A tryptophan is the landmark of this site. Aromatic and broad, it lies on the face of a phosphohydrolase from Cyanophyceae, with acidic residues close by and a greasy patch beside it. The binder is a 69-residue minibinder whose first two helices meet the target. Every structure here is a computer model, and every binding outcome is a prediction drawn from those models, not a measurement.

Target sequence: MFETVEDAIALLESLSAPAQLVQHHRLVAEAALELVKQLHHLFPEFAFNRQLVLVGAALHDVGKIQHKNEISGSGNHHERDGEKLLLSLDLLPEIARFCRTHAQWHSIDATTEDWLVALADTLWKGCRKQELEAKIIDAIAKQTGKDFWDVFIAADSLFEAIADCGQERLSRSLL

Starting binder sequence: MKKKKKKREKLLKRYLRGLKFIKDNFGDIEELKKLLKKAKKLDFSDELKEELKKAIEEVFEEMKKKKKK

Co-folded model of the target and the binder:
Amino acid sequence: MFETVEDAIALLESLSAPAQLVQHHRLVAEAALELVKQLHHLFPEFAFNRQLVLVGAALHDVGKIQHKNEISGSGNHHERDGEKLLLSLDLLPEIARFCRTHAQWHSIDATTEDWLVALADTLWKGCRKQELEAKIIDAIAKQTGKDFWDVFIAADSLFEAIADCGQERLSRSLL
Amino acid sequence: MKKKKKKREKLLKRYLRGLKFIKDNFGDIEELKKLLKKAKKLDFSDELKEELKKAIEEVFEEMKKKKKK
């Protein structure tokens, strides 16, 4: 059974993923953990599958094992091929799909978990994406019924705090 | 004293970011009216309250202009 970030990292290592790629997934998962823990604390009524977000963040770029030029370069072949790879290893489709869907967060079919994986993949390196954050804040406000300004102030502060650690995370990403 | 002033200025900047968010993403004028009422009760100096009020009014006018088109 495949349930944890540790399971995801073990899988990457078993596939002989380059050390830089394994470390990338650890760092994105670290940001995802902080994000989901603080979202639960601030907005317990905001519903999403926390375990899917954490595992999705820990595996989203696994296809770069097959497209090593895309680890530090441009390209998106790893997205479809990562999904195929995980399916071939009998991972659940709802896990494998993050390889593709984390990059498709603009899609009408994107889930809350897709948005949160994409946000972790943005914040971990100190970047902010207002349009992506807007989707999440809107969902929080609608699901909780809380005052928009209270939700915005709390969520914006959280996203800033995670992003502010980005330079430190980036310094660890070159192992 | 510096900590309180810095905290108020940081909170103001966050509200200003929220106004840009409303302008760019939601378009809900009712949230601007709510912030106008909230601004009167914020622990801000008169200068910061006036700065926030002017920013709200600017976004309000921009959104009214877009709504007519």

The tryptophan is W149 of the target. In the starting model, the binder's Y15, L19, I22, L35 and K38 all rest against it. Further along helix 1, F21 and F26 reach the greasy patch, which includes A134, I137 and F148, while K10, R14 and R17 form salt bridges with the acidic D156 and E160. Each variant below is compared with the template, meaning the best design so far.

## K38N

K38 sits on the binder's helix 2, where it packed against W149 and formed a salt bridge with D150. This change swaps its long, charged side chain for a short, neutral one.

The K38N variant was predicted to bind the target worse, so the template stayed as it was. N38 made no steady contact with the target. The likely reason is the lost positive charge beside D150.

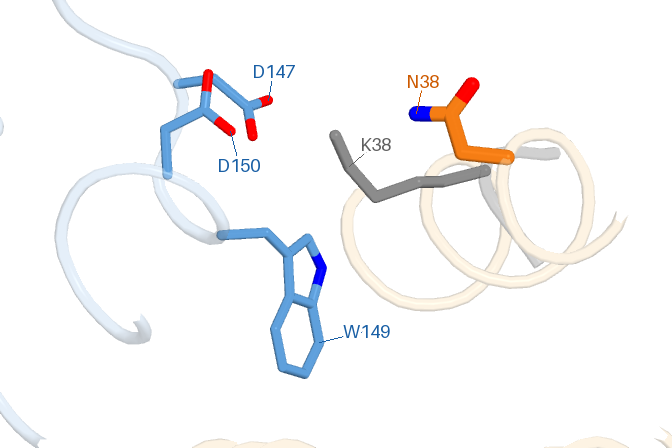
K38N in close-up, with the old side chain in gray, the new one in orange and target residues D147, W149 and D150 in blue. The close-ups each come from a single predicted structure, whose polar contacts are dashed; some don't hold up in repeat predictions, and the text doesn't count them.

## K38E

The same lysine, with the same contacts to W149 and D150, was next replaced by glutamate, which reverses the charge.

Curator note: with K38E in place, the binder plausibly binds the target far worse, going by the model. The template was kept. No reliable placement emerged for the variant, so its contacts can't be read. Negative charge near D147 and D150 would be expected to repel.

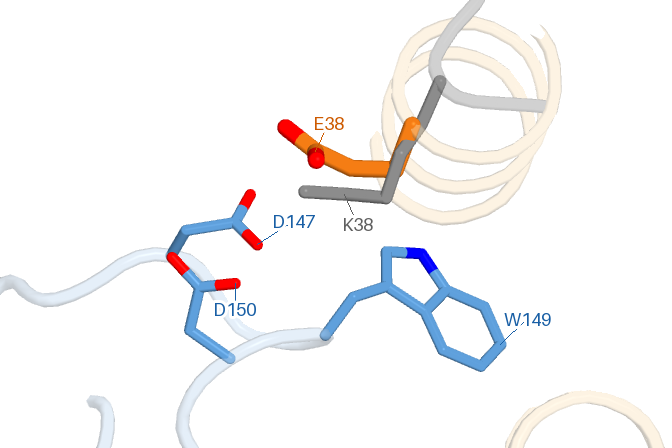
K38E laid onto the earlier design's pose, near target residues D147, W149 and D150.

## L35Y

L35, also on helix 2, packed on W149. Tyrosine is larger, and it adds an aromatic ring and a hydroxyl.

In simulations of the complex, the L35Y variant bound far less favorably than the template, which was retained. The model gave no dependable view of Y35 at the interface. Perhaps the bulkier side chain doesn't fit where leucine did.

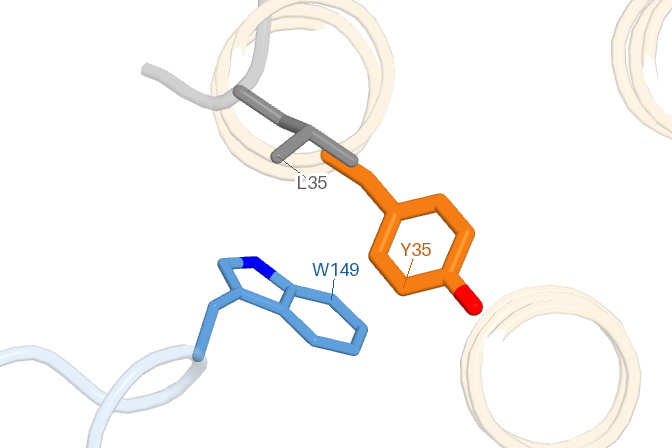
L35Y in close-up, with target residue W149.

## F21M

F21 lies on helix 1 and packed against A134, I137, F148 and F152 of the target. Methionine keeps the position hydrophobic but gives up the ring.

Now, when it comes to F21M, predicted binding to the target got better, and the change was carried into the template. M21 kept A134, I137 and F152, let go of F148, and picked up Q130 and E133, with its backbone also hydrogen bonding to Q130. Nearby, F26 gained contact with A134, while R17 lost its packing on F152. Methionine's flexibility may have helped it suit this mixed surface.

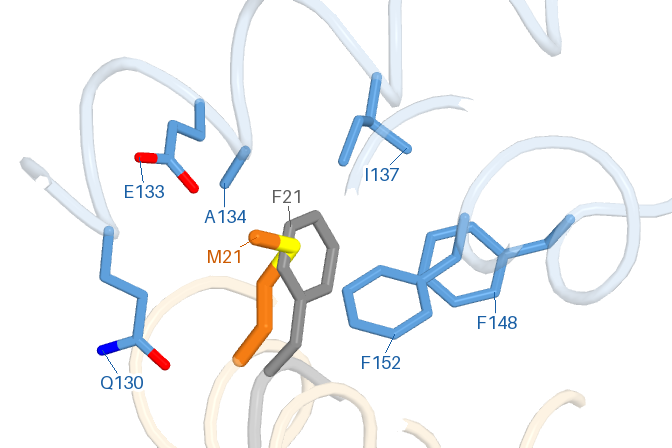
F21M in close-up, with target residues Q130, E133, A134, I137, F148 and F152.

## E31D

E31 begins the binder's contacts on helix 2. It packed on F148, its backbone hydrogen bonded to W149, and its negative charge sat close to that of D147. Aspartate is shorter but carries the same charge.

Note on E31D: predicted binding stayed about where it was, and the template did not change. D31 kept all of those contacts, including the awkward closeness to D147. That fits a change which altered length but not charge.

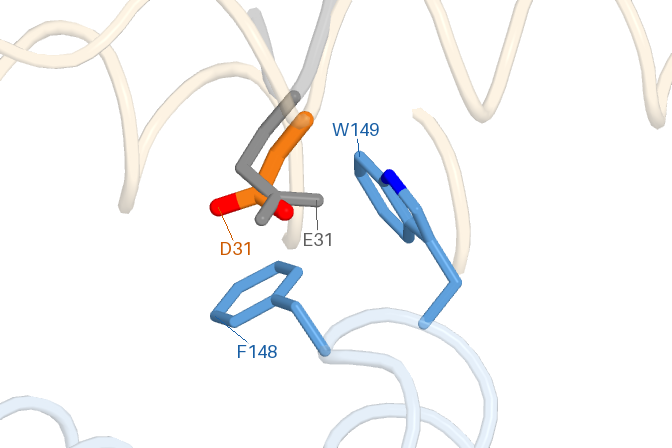
E31D in close-up, with target residues F148 and W149.

## G18N

G18 is on helix 1, facing the target but only grazing W149 and F152. Asparagine puts a polar side chain where there was none.

The G18N variant was predicted to bind the target far worse, and the template stood. The model couldn't place the variant with confidence. A likely explanation is that there is little room here for a side chain.

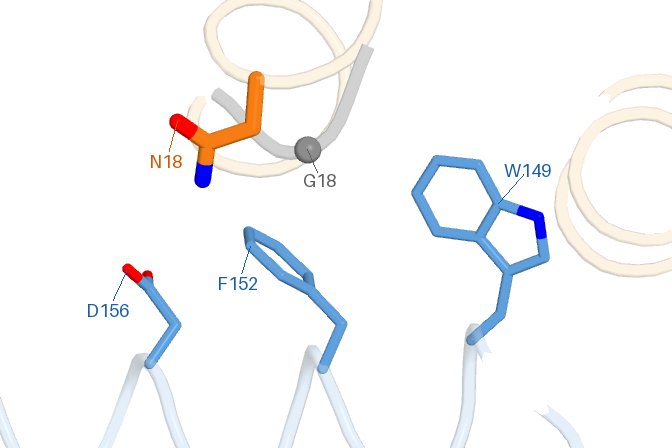
G18N laid onto the earlier design's pose, near target residues W149, F152 and D156.

## L19D, I22V, F26V and L35S

Four hydrophobic positions changed together. L19 and L35 packed on W149, I22 on both F148 and W149, and F26 on A134, D138 and F148.

Curator note: with these four changes in place, the binder plausibly binds the target far worse, according to the prediction. The template was kept. No trustworthy pose was found. Losing greasy surface and adding a charge near W149 probably hurt, but the set can't show which change mattered most.

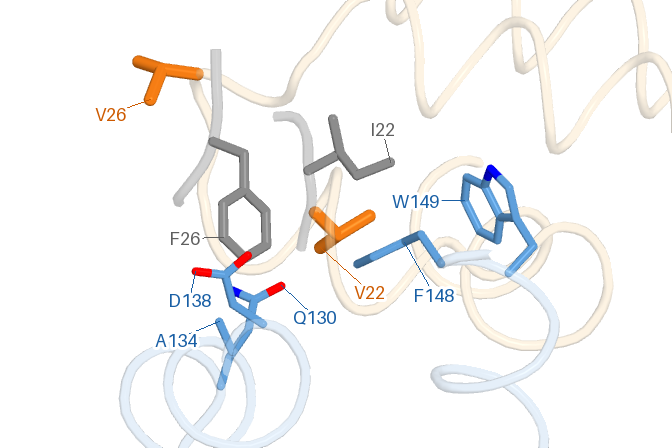
F26V and I22V laid onto the earlier design's pose, near target residues Q130, A134, D138, F148 and W149.

## R17N

R17 on helix 1 packed on D156 and formed salt bridges with D156 and E160, though it also sat near the like-charged R128. Asparagine removes the charge and much of the length.

In simulations of the complex, the R17N variant bound about as favorably as the template, which was left alone. N17 merely brushed F152 and D156. Losing the repulsion from R128 may have offset the lost salt bridges.

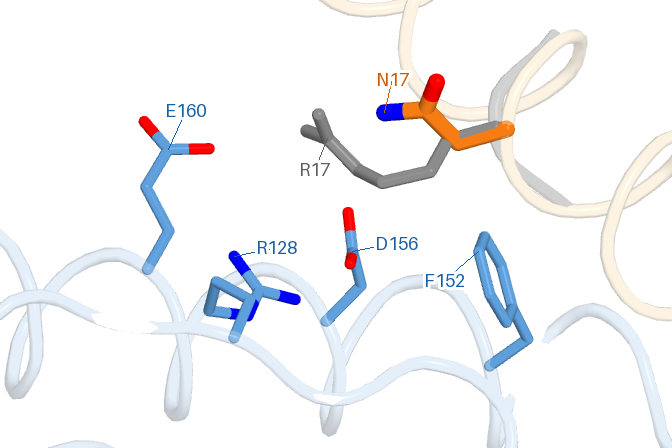
R17N in close-up, with target residues R128, F152, D156 and E160.

## K67Q

K67 is near the end of helix 3 and had no steady contact with the target. Glutamine removes its charge.

Now, when it comes to K67Q, predicted binding stayed about the same, and the template carried on unchanged. Q67 touched nothing steadily either, which probably explains the result.

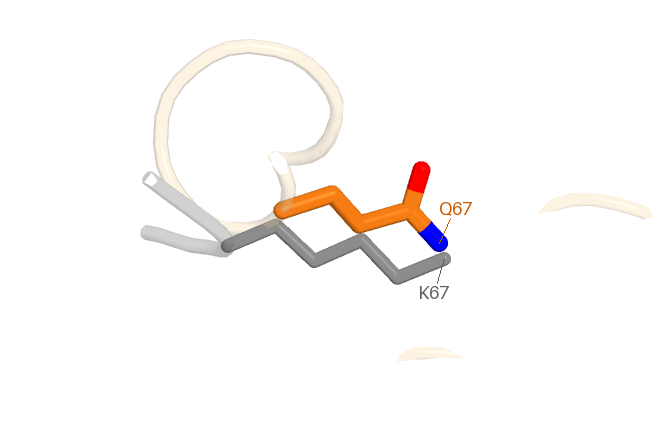
K67Q in close-up, with no target residue near enough to be drawn.

## K20Q

K20, on helix 1, made only slight contact with Q130. This change trades a charged side chain for a neutral polar one.

Note on K20Q: predicted binding held roughly level, with no update to the template. Q20 met Q130 just as lightly, so the charge seems to count for little here.

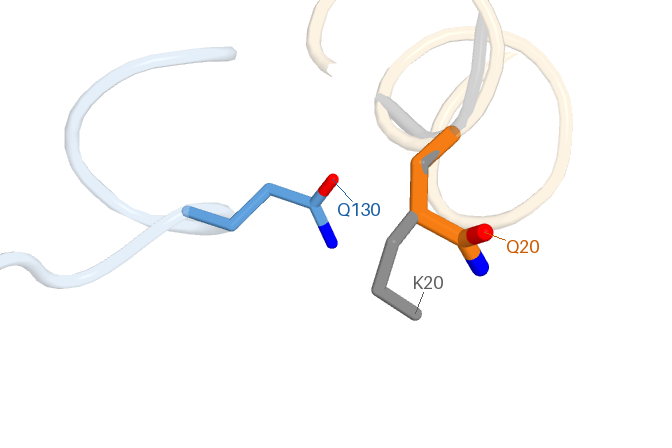
K20Q in close-up, with target residue Q130.

## R14D, Y15W, E31L and K38Y

This set spans both helices. R14 packed on I153, D156 and S157 and formed salt bridges with D156 and E160. Y15 packed on W149 and I153. E31 and K38 held their earlier places around F148, W149 and D150.

The four-change variant was predicted to bind the target far worse, and the template remained. Its pose was too uncertain to interpret. R14D puts a negative charge near D156 and E160, a plausible source of trouble, but the blame can't be divided among the four.

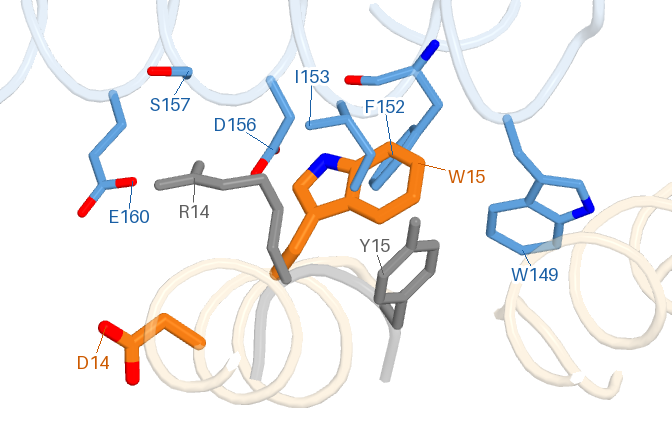
Y15W and R14D laid onto the earlier design's pose, near target residues W149, F152, I153, D156, S157 and E160.

## R14K, I22V, E31L and K34S

R14, I22 and E31 started from the contacts already described, while K34 on helix 2 only skimmed D147.

Curator note: with these four changes in place, the binder plausibly binds the target better, as modeled. All four joined the template. K14 kept I153 and both salt bridges and added a hydrogen bond to S157. V22 still packed on F148 and W149. L31 kept F148 and the backbone hydrogen bond to W149, and S34 lightly touched D147 and W149. Removing the negative charge near D147 may have helped, though the gain belongs to the set.

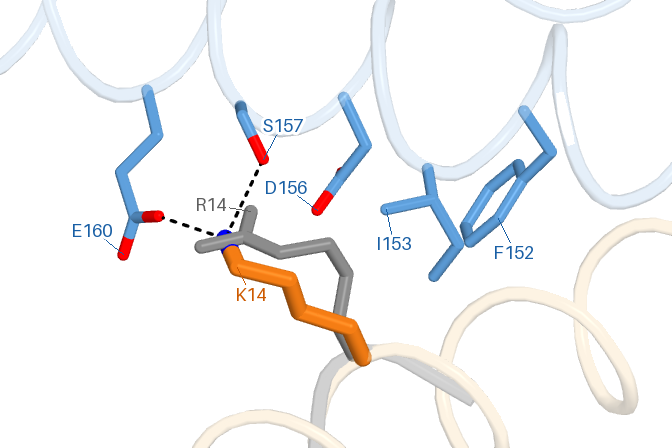
R14K in close-up, with target residues F152, I153, D156, S157 and E160.

## E58K

E58 is on helix 3 and had no steady contact with the target. Lysine reverses its charge.

In simulations of the complex, the E58K variant bound about as favorably as the template, which stayed put. K58 made no steady contact either, so a small effect is unsurprising.

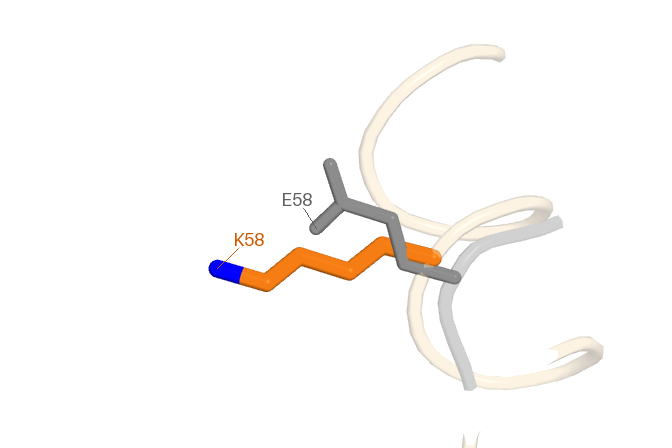
E58K in close-up, with no target residue near enough to be drawn.

## K7E, K14R, K20E and M21F

Two of these changes restore starting residues, R14 and F21. K14 held I153, D156, E160 and S157, and M21 packed on Q130, E133, A134, I137 and F152. K20 skimmed Q130, and K7 touched nothing steadily.

Now, when it comes to this set, predicted binding stayed about the same, and the template was kept. R14 retained the salt bridges, and F21 packed on the same residues as M21. E20 lost its light touch, L19 lost its packing on W149, and S34 gained a hydrogen bond to W149. Similar charge at 14 and similar greasiness at 21 probably explain much of this, though effects within the set could cancel.

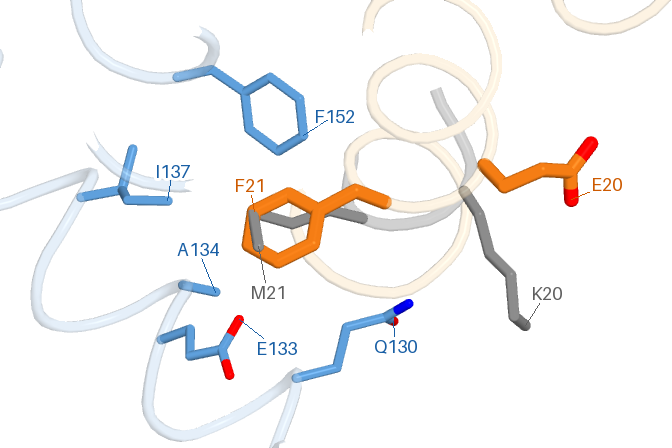
M21F and K20E in close-up, with target residues Q130, E133, A134, I137 and F152.

## N25E

N25, on helix 1, packed on A134. Glutamate is longer and negatively charged.

Note on N25E: predicted binding stayed about level, and the template was not replaced. E25 added packing on Q130 and E131 and a hydrogen bond to Q130, but its charge sat close to that of E131. Those effects may have balanced out.

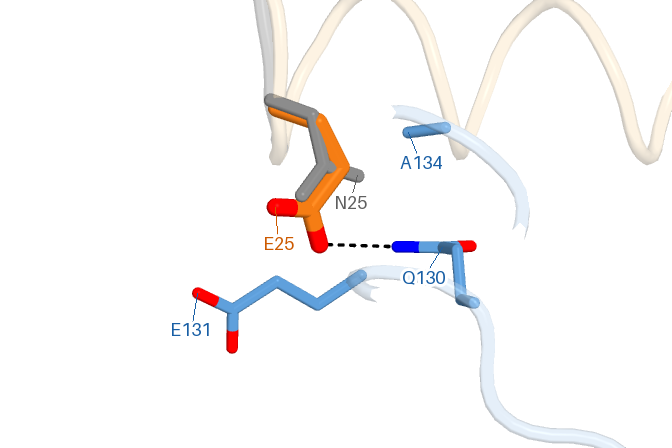
N25E in close-up, with target residues Q130, E131 and A134.

## The best design

The overall best carries F21M, R14K, I22V, E31L and K34S, and is predicted to bind far better than the starting design.

Final binder sequence: MKKKKKKREKLLKKYLRGLKMVKDNFGDIELLKSLLKKAKKLDFSDELKEELKKAIEEVFEEMKKKKKK

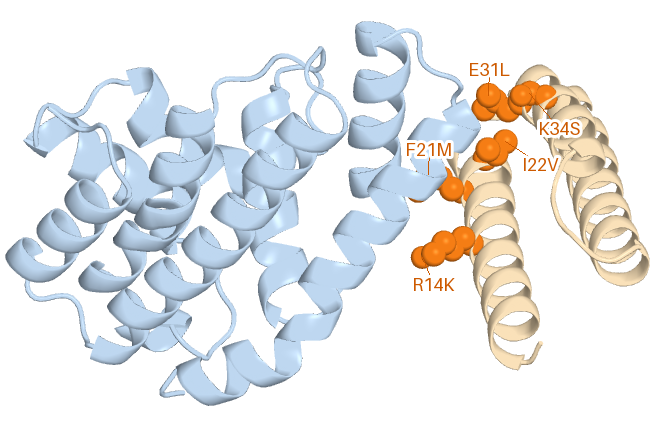
The whole final complex, with the target in pale blue, the binder in pale orange and the side chains that differ from the start as orange spheres.

## What this target wants from a binder

The predictions favor a greasy surface around W149 and F148. Leucine suits position 35, where tyrosine fared far worse. L19, V22 and F26 also pack here, and isoleucine looks workable at 22, but none of these was tested alone. Position 21 wants a hydrophobic side chain. Methionine beat phenylalanine early on, yet the later return to phenylalanine, within a set, cost nothing clear.

Beside that surface, the acidic residues call for positive charge. Lysine at 38 is the best supported choice, since neutral asparagine did worse and glutamate far worse. At 14, lysine and arginine both look suitable. Position 17 is more forgiving, despite its salt bridges.

Keep glycine at 18. At 31, aspartate matched glutamate, while leucine appeared in both a better set and a far worse one, so its promise is tentative. Positions 20 and 25 tolerated the changes tried, as did 58 and 67, away from the interface. Above all, avoid negative charge facing D147 and D150, and bulk where the fit seems tight.